The target is a DUF1488 domain-containing protein from Gammaproteobacteria.

Target sequence: MNQAILFNDDLHFNKQHDAWSFTGQVSGQKITIYFHSMQLKQLAEIDNYTKYDLEEITELWLEKNEPEDNEIHIEMR

Starting antibody Fv, with heavy (HC) and light (LC) chains each numbered sequentially: VH: QVQLQESGPGLVKPSQTLSLTCSFSGFILLLDLLTLGWIRQPSGKGLEWLAHIDAYRDKNYNPSLKSRLTISKDTSKNQVSLKITSVTAADTAVYFCARIFSSKLFFGSWGQGTLVTVSS VL: DIQMTQSTSSLSASVGDRVTITCRASQSIGNNLNWYQQKPGKAVKLLIYWASTLQSGVPSRFSGSGSGTDYTLTISSLQQEDFATYFCQQFLNNRITFGQGTKLEIK

Computed backbone of the complex, before any changes:
């Protein structure tokens, strides 16, 4: 992996960004990740397996991309 | 919840190629981003990991079997396929498809398995 | 490859018993050890990951311990639904190996 991330246990729906969101640490910087998905927005809660999917998607995204302004925006179905 | 369903030929003759398909469905996060793999269980034996493929189609194979294995992913069909060439009776097993959380180093959701028998 | 050995292939117990299932690695694997439950005709279920972390939704009567080469799955008070086969698994050095399984049967 090009960049390791340590996720915080703070997954929540962010109403301002209309997206599920959590944070993590990359190289000592707090990074906020937003998941822009119509399917996720239909959920009232996210179970642990779905949370692990979001963490893995973030790690795979970081293998190909760099955060901008300490944010990661991931577009999904 | 992601559901996994294995499909295979049931019976295969020795020296032929075994083809397996895993179809996945259910609540879709981005099914094209799932890491999926294959595990087999010979009768009365333990579990053996065969291969997995991630969202970027990077492939990982069990090195003891690598020369005979091919894994591929078709996200338009929500399918992952495994081929095993030159089969023998030692390839008789129940074949499972599973989600792999490769960053967490464990297997999550598993299919119920499909039996493949290699017999003349 | 790292071999995972479950020396007991079958174990009989009664509801309410404390049950211990062991797993040994052929070399040190740290906390890279997971436990799974398999019931006939059912999908395999993750119980414990990273040696001792309980997966969400798994009853607290399940616990894991161990480090280095020796690992233990414990069921503190066996329930009817716990009769199954249990596998340990490691994922180190780009290799995935499982123990042979321990079948837990009703006495």
């Amino acid at each position: 992996m090009n960049q390791a991330i340590l996720f915080n246990d703070d997954l929540h729906f962010n109403k301002q960004h209309d997206a599920w969101s959590f944070t993590g640490q990359v190289s000592g910087q707090k990074i906020t990740i937003y998941f822009h998905s119509m399917q996720l927005k239909q959920l009232a809660e996210i179970d642990n397996y779905t949370k692990y999917d979001l963490e893995e998607i973030t790690e795979l995204w970081l293998e190909k991309n760099e955060p901008e302004d300490n944010e990661i925006h991931i577009e999904m179905r | 919840q992601v559901q996994l369903q294995e499909s295979g030929p049931g019976l295969v003759k020795p020296s032929q190629t075994l083809s397996l398909t895993c179809s996945f469905s259910g609540f879709i996060l981005l099914l094209d981003l799932l890491t999926l793999g294959w595990i087999r269980q010979p009768s009365g034996k333990g579990l053996e990991w065969l291969a997995h493929i991630d969202a970027y189609r990077d492939k990982n194979y069990n090195p003891s079997l690598k020369s005979r294995l091919t894994i591929s992913k078709d996200t338009s069909k929500n399918q992952v396929s495994l081929k095993i060439t030159s089969v023998t009776a030692a390839d008789t097993a129940v074949y499972f498809c599973a989600r792999i959380f490769s960053s967490k180093l464990f297997f999550g959701s598993w299919g119920q398995g499909t039996l493949v028998t290699v017999s003349s | 490859d790292i071999q995972m050995t479950q020396s007991t292939s079958s174990l009989s117990a009664s509801v309410g018993d404390r049950v211990t299932i062991t797993c040994r690695a052929s070399q040190s694997i740290g906390n890279n050890l997971n436990w799974y439950q398999q019931k006939p005709g059912k999908a395999v279920k993750l119980l414990i990951y990273w040696a001792s972390t309980l997966q969400s939704g798994v009853p607290s009567r399940f616990s894991g311990s161990g480090s280095g080469t020796d690992y233990t799955l414990t069921i503190s008070s066996l329930q009817q639904e716990d009769f199954a086969t249990y596998f340990c698994q490691q994922f180190l050095n780009n290799r995935i190996t499982f123990g042979q399984g321990t079948k837990l049967e009703i006495k």

All structures and binding effects here are computed, not measured, and may be mistaken.

Problem 1. Judge the HC I28Q/F106Q variant against the starting design, our initial reference: does predicted binding drop?

Solution. No, it holds steady. HC I28 only grazes target Q39, whereas glutamine packs into the target's L43–T50 stretch and hydrogen-bonds to T50 and the backbone of E45 and D47. Meanwhile, HC F106Q gives up packing against target Y52. Gain and loss may cancel, and neither mutation is kept.

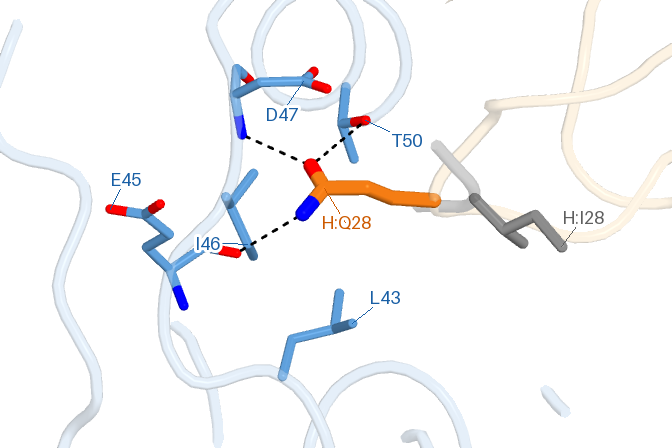
HC I28Q near target L43, E45, D47 and T50, with the old binder overlaid on the new pose (old side chain gray, new orange, target residues blue). Here and below, any dashes link polar atoms that lie close in one sampled model; the text goes by what most predictions agree on, which may be fewer bonds.

Problem 2. If we introduce HC S103N, should we expect the binder to improve?

Solution. No, expect no meaningful change. This CDR-H3 serine hydrogen-bonds to target E59, while asparagine rests against the same glutamate. One modest contact replaces another, and the reference stays.

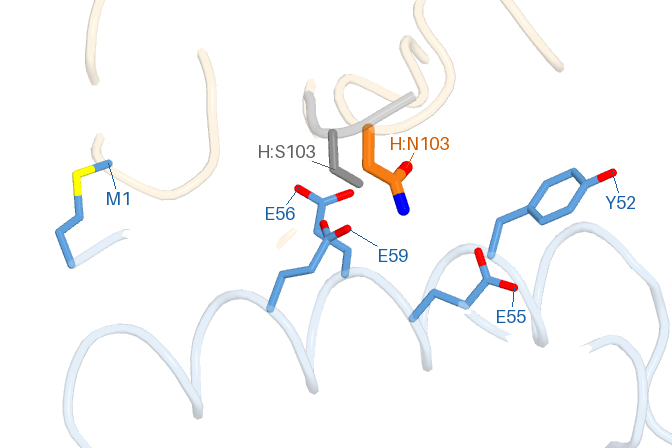
HC S103N with target E55, E56 and E59.

Problem 3. How would you characterise the impact of HC F101M/S109A on the bound state?

Solution. The modelled bound state is destabilised. In the reference CDR-H3, HC F101 lies against target Y49 and Y52, while HC S109 only brushes target Y49. Lost aromatic packing is the likelier cause, but the mutations come together and the variant cannot be placed reliably.

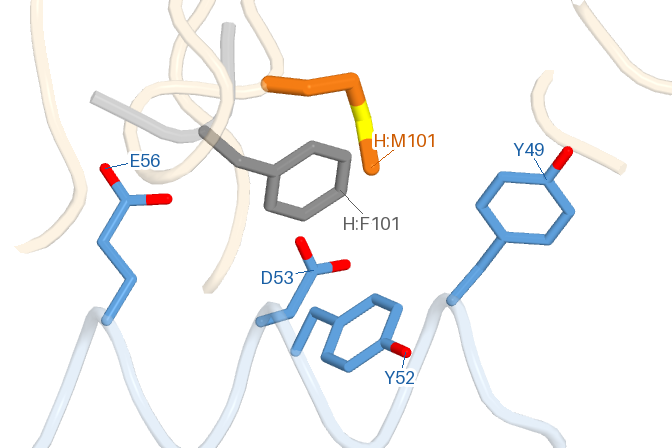
HC F101M with target Y49, Y52 and D53.

Problem 4. What is your verdict on HC L29I: a help, a hindrance, or neither for binding?

Solution. Neither, the prediction says. HC L29, in CDR-H1, nestles against target L40 and T50. Isoleucine is similarly sized and hydrophobic, so it may serve equally well, though the variant's pose is uncertain.

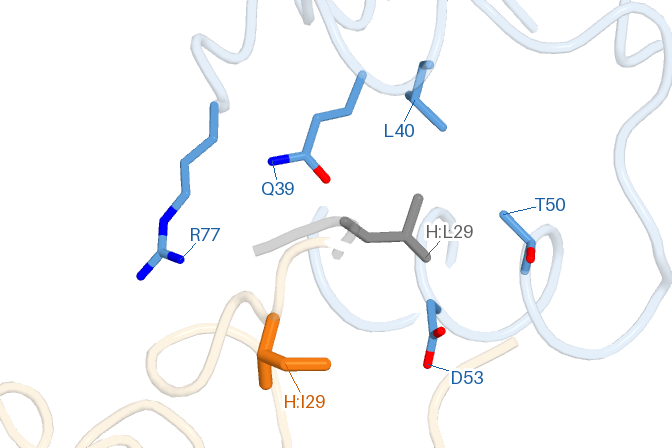
HC L29I overlaid on the earlier pose, near target L40 and T50.

Problem 5. Does the HC I28F/L29V variant outperform the reference at binding?

Solution. No, they are predicted to perform alike. HC I28 has little contact to lose, and valine preserves the hydrophobic character of HC L29. Without a trustworthy pose, the new contacts are unknown.

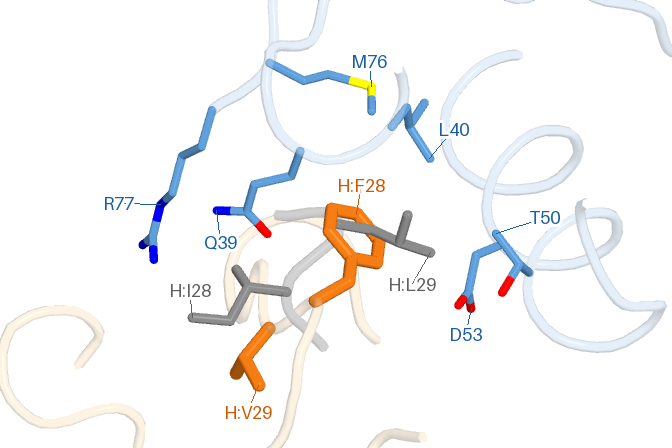
HC I28F/L29V overlaid on the earlier pose, near target Q39, L40 and T50.

Problem 6. Judge the HC S103N/LC I96F variant: does binding to the target drop?

Solution. No, it is expected to hold steady. HC N103 again trades the hydrogen bond with target E59 for packing. LC position 96, in CDR-L3, makes no lasting target contact with either side chain.

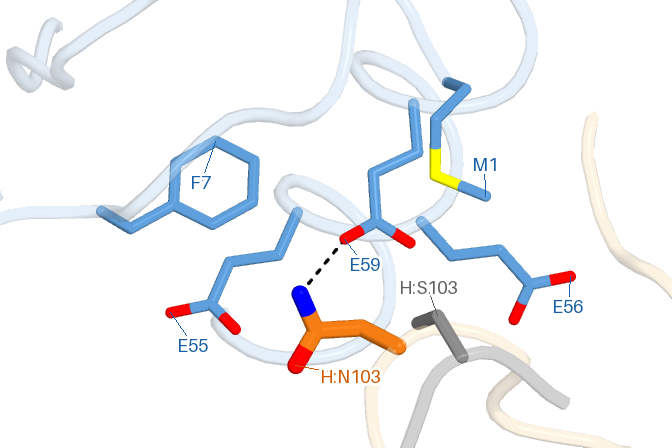
HC S103N with target F7, E55, E56 and E59.

Problem 7. If we introduce LC S56T, should we expect an improvement?

Solution. No, expect much the same binding. The CDR-L2 serine hydrogen-bonds to target N48, which threonine merely skims. That bond seems to contribute little.

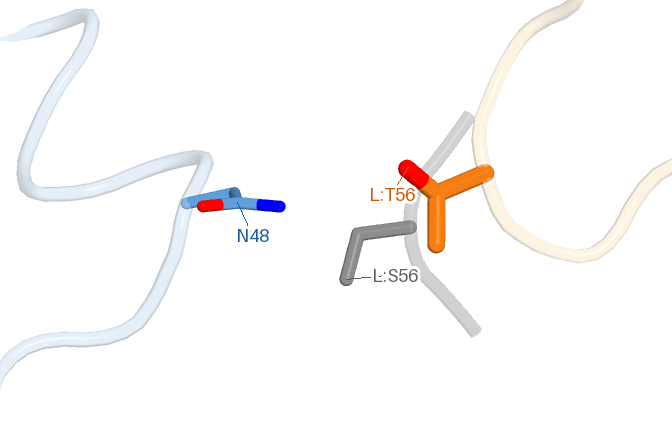
LC S56T beside target N48.

Problem 8. How would you characterise the effect of HC F101H/S109F on the bound state?

Solution. It is predicted to be destabilised. Histidine is smaller and more polar than HC F101 and may pack less well against target Y49 and Y52, while HC F109 could crowd that area. No dependable pose separates these explanations, but both rounds that replace HC F101 fare worse.

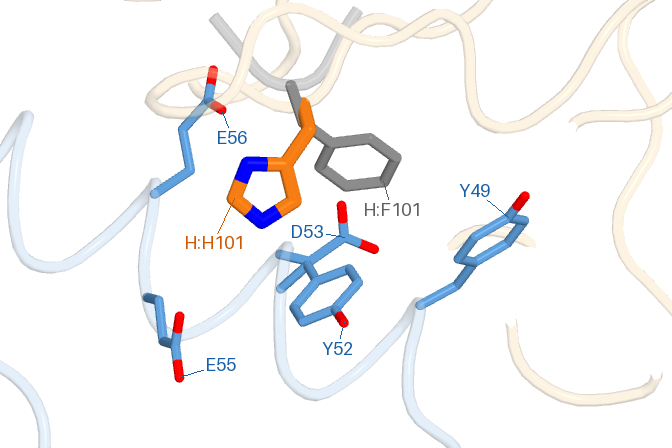
HC F101H overlaid on the earlier pose, near target Y49 and Y52.

Problem 9. Could you give your verdict on HC I28F/LC Q55M: help, hindrance, or neither?

Solution. Neither, really, as modelled. HC F28 finds no stable partner. In CDR-L2, LC M55 packs against target Y49 and Y52, which glutamine hardly reaches, yet the pair brings no net benefit and is not kept.

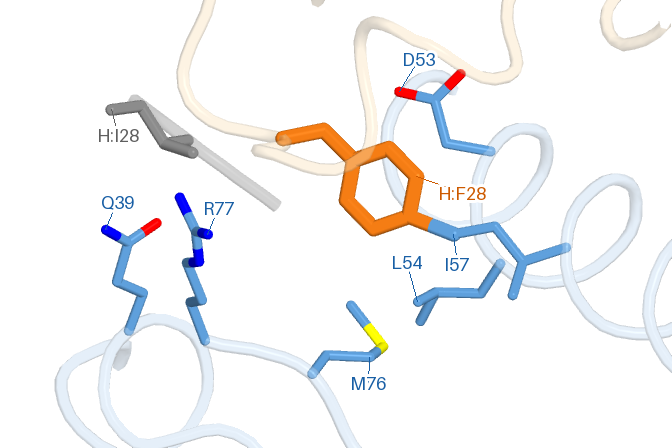
HC I28F with target Q39, M76 and R77.

Problem 10. Does the HC A55K variant outperform the reference?

Solution. Yes, it is predicted to bind better. The CDR-H2 alanine scarcely meets target L60, whereas lysine lies along it and forms a salt bridge with target E56. HC Y56 also gains a hydrogen bond to target E63, although HC T35 and HC S103 lose theirs to target E56 and E59. A long hydrocarbon stem with a positive tip appears to suit this leucine surrounded by acids. The variant becomes the reference.

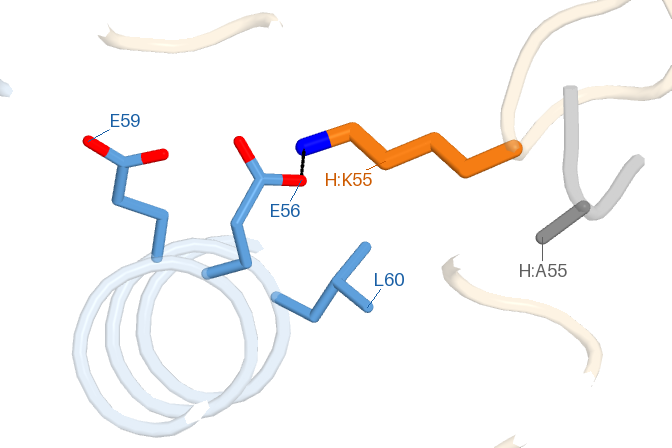
HC A55K near target E56, E59 and L60, with the old binder overlaid on the new pose.

Problem 11. Judge the LC Q55W variant: does binding drop?

Solution. Yes, predicted binding drops. In the current reference, LC Q55 hydrogen-bonds to target Y52. The variant has no reliable pose, but since flexible methionine is tolerated in round 9, tryptophan's rigid bulk is a plausible cause.

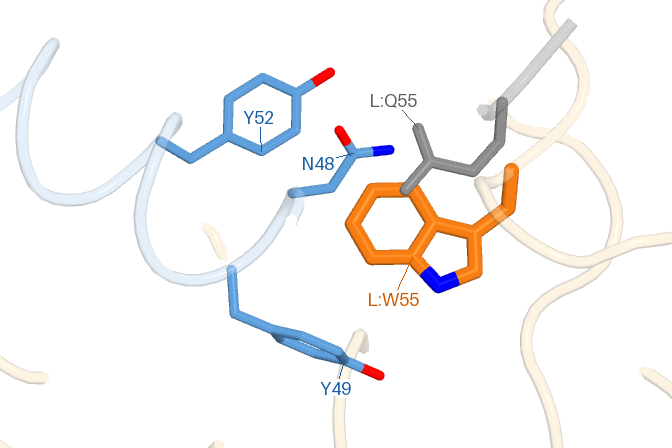
LC Q55W with target N48, Y49 and Y52.

Problem 12. If we introduce HC Y56R, should the binder improve?

Solution. No, expect no real change. The CDR-H2 tyrosine leans on target L60 and hydrogen-bonds to target E63. Arginine makes a salt bridge with that glutamate but loses the packing, apparently an even trade. Tyrosine stays.

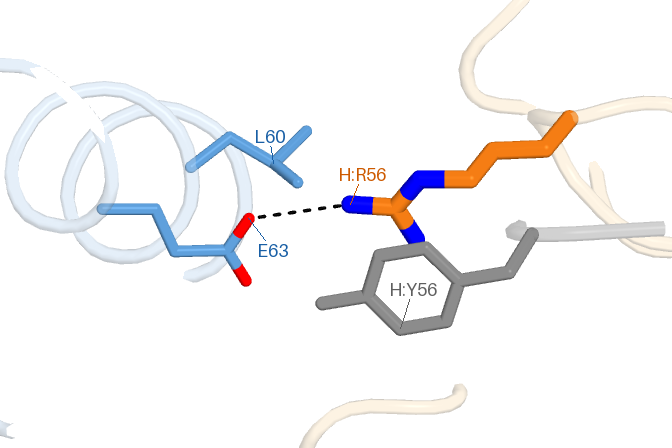
HC Y56R with target L60 and E63.

Problem 13. How would you describe the impact of HC G108V on the bound state?

Solution. The computed bound state is greatly destabilised. HC G108, in CDR-H3, hydrogen-bonds through its backbone to target Y49. Glycine permits close approaches and backbone angles that branched valine resists, so the loop may be distorted, though the variant's pose is too uncertain to confirm this.

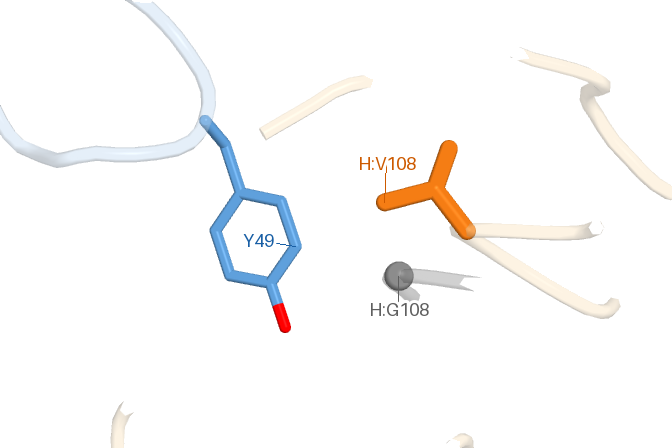
HC G108V beside target Y49.

Problem 14. Your verdict on HC S102K: a help, a hindrance, or neither?

Solution. Neither, by prediction. The CDR-H3 serine hydrogen-bonds to target E56, while lysine makes only glancing contact. HC K55 already pairs with that glutamate, which may leave little for another positive charge to gain.

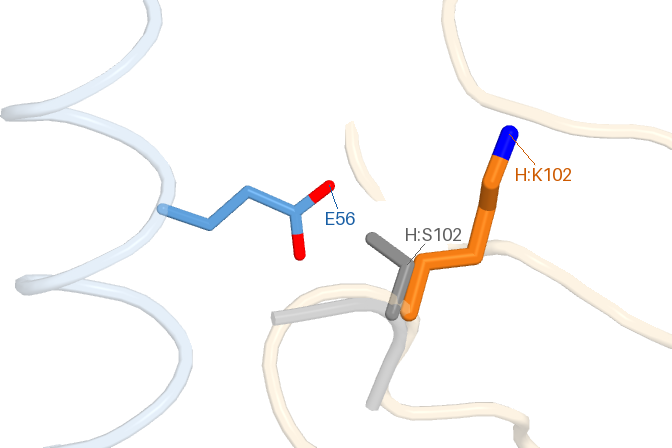
HC S102K beside target E56.

Problem 15. Does the HC L31R/S103N variant outperform the reference at binding?

Solution. Yes, it outperforms in the prediction and becomes the reference. HC S103 sits only loosely by target E55, E56 and E59 in this background, and asparagine restores a hydrogen bond to E59. HC position 31, in CDR-H1, has no persistent contact before or after. Elsewhere, target Y49 gains contacts with HC F106 and LC Q55 but loses its bond to HC G108.

The restored bond may help, as may arginine's distant attraction to an acidic surface. Neither mutation can take the credit, especially as HC S103N alone is neutral in round 2.

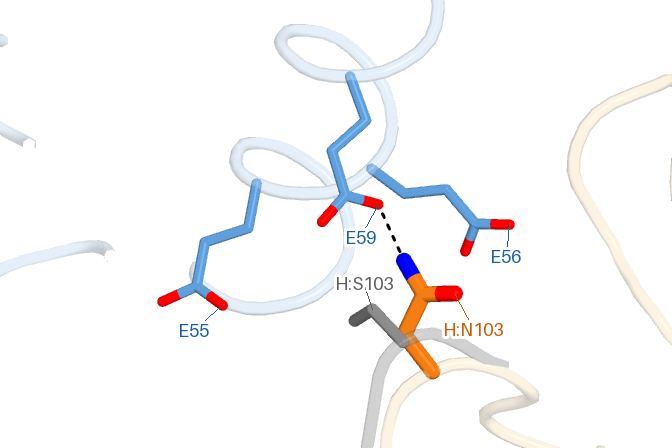
HC S103N with target E55, E56 and E59.

Problem 16. Judge the HC F27W variant: does binding to the target drop?

Solution. Yes, it is expected to drop. HC F27, in CDR-H1, sits against target Q39, L40 and L43. Tryptophan keeps those partners and adds target T50, so the contacts do not explain the decline. The larger ring may fit less comfortably.

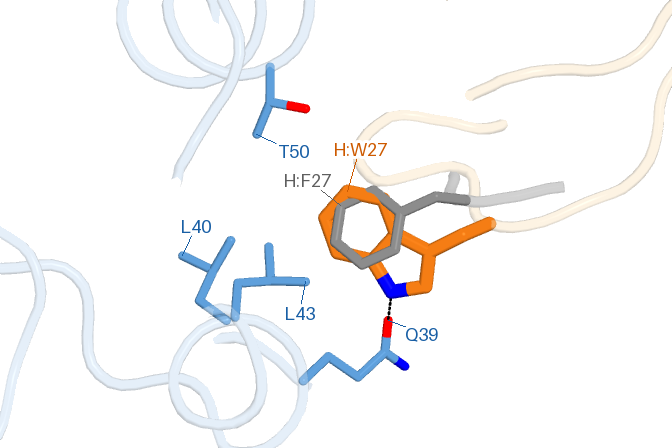
HC F27W with target Q39, L40, L43 and T50.

Problem 17. If we introduce HC Y56W/R99G, should we expect the binder to improve?

Solution. No, expect a steep decline. Glycine cannot make the salt bridge from HC R99, in CDR-H3, to target D53, and tryptophan may disturb the contacts of HC Y56 with target L60 and E63. Because HC position 56 tolerates arginine, losing HC R99 is the stronger suspect, but it is not tested alone and no convincing pose emerges.

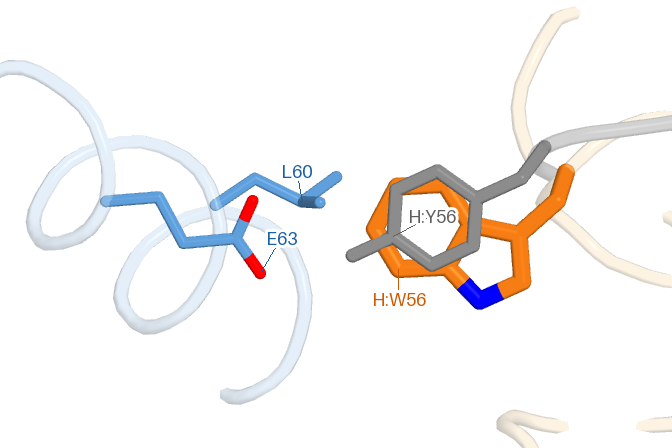
HC Y56W with target L60 and E63.

Problem 18. How would you characterise the impact of HC F107I on the bound state?

Solution. The modelled bound state is stabilised, and the mutation is kept. Neither side chain at this CDR-H3 position steadily touches the target. However, neighbouring HC G108 regains its backbone hydrogen bond to target Y49, and LC W50 now packs against target Y52. The effect is probably indirect, with the smaller residue letting the loop settle differently.

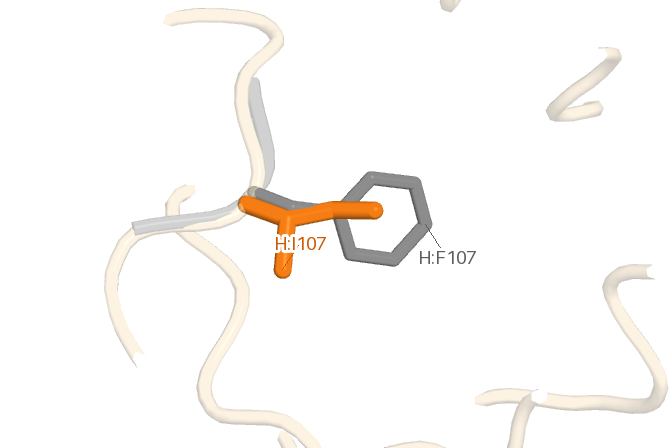
HC F107I, with no target residue close enough to draw.

The best design overall carries HC L31R/A55K/S103N/F107I: VH: QVQLQESGPGLVKPSQTLSLTCSFSGFILLRDLLTLGWIRQPSGKGLEWLAHIDKYRDKNYNPSLKSRLTISKDTSKNQVSLKITSVTAADTAVYFCARIFSNKLFIGSWGQGTLVTVSS VL: DIQMTQSTSSLSASVGDRVTITCRASQSIGNNLNWYQQKPGKAVKLLIYWASTLQSGVPSRFSGSGSGTDYTLTISSLQQEDFATYFCQQFLNNRITFGQGTKLEIK

It is predicted to bind far better than the start, with moderate confidence in its modelled interface.

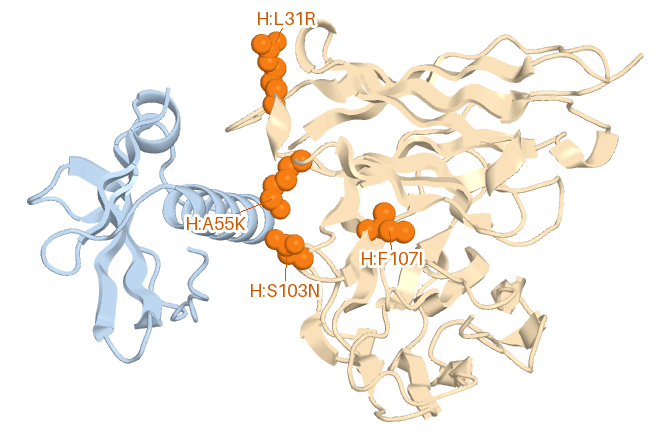
The whole final complex, with the target pale blue, the binder pale orange and side chains that differ from the start as orange spheres.

For this target, the predictions favour positive and polar side chains placed along its acidic helical face. HC R99, HC K104 and HC K55 form salt bridges with target D53, E55 and E56 respectively, while HC N103 and HC Y56 hydrogen-bond to target E59 and E63. Placement seems to matter, since positive charge at HC position 56 or 102 adds nothing. The role of HC R31 is unclear, and it ends up near the like-charged target R77.

They also favour aromatic packing around target Y49 and Y52, supplied by HC F101, HC F106, LC Y49 and LC W50. Nearby, they support glycine at HC 108, isoleucine over phenylalanine at HC 107, and a flexible side chain such as glutamine at LC 55. Hydrophobic HC F27, L29, L30 and L33 cover the target's L40, L43, L54 and I57.

The changes to avoid, as predicted, are valine at HC 108, tryptophan at HC 27 or LC 55 and, judging from paired mutations, the loss of HC R99 or HC F101.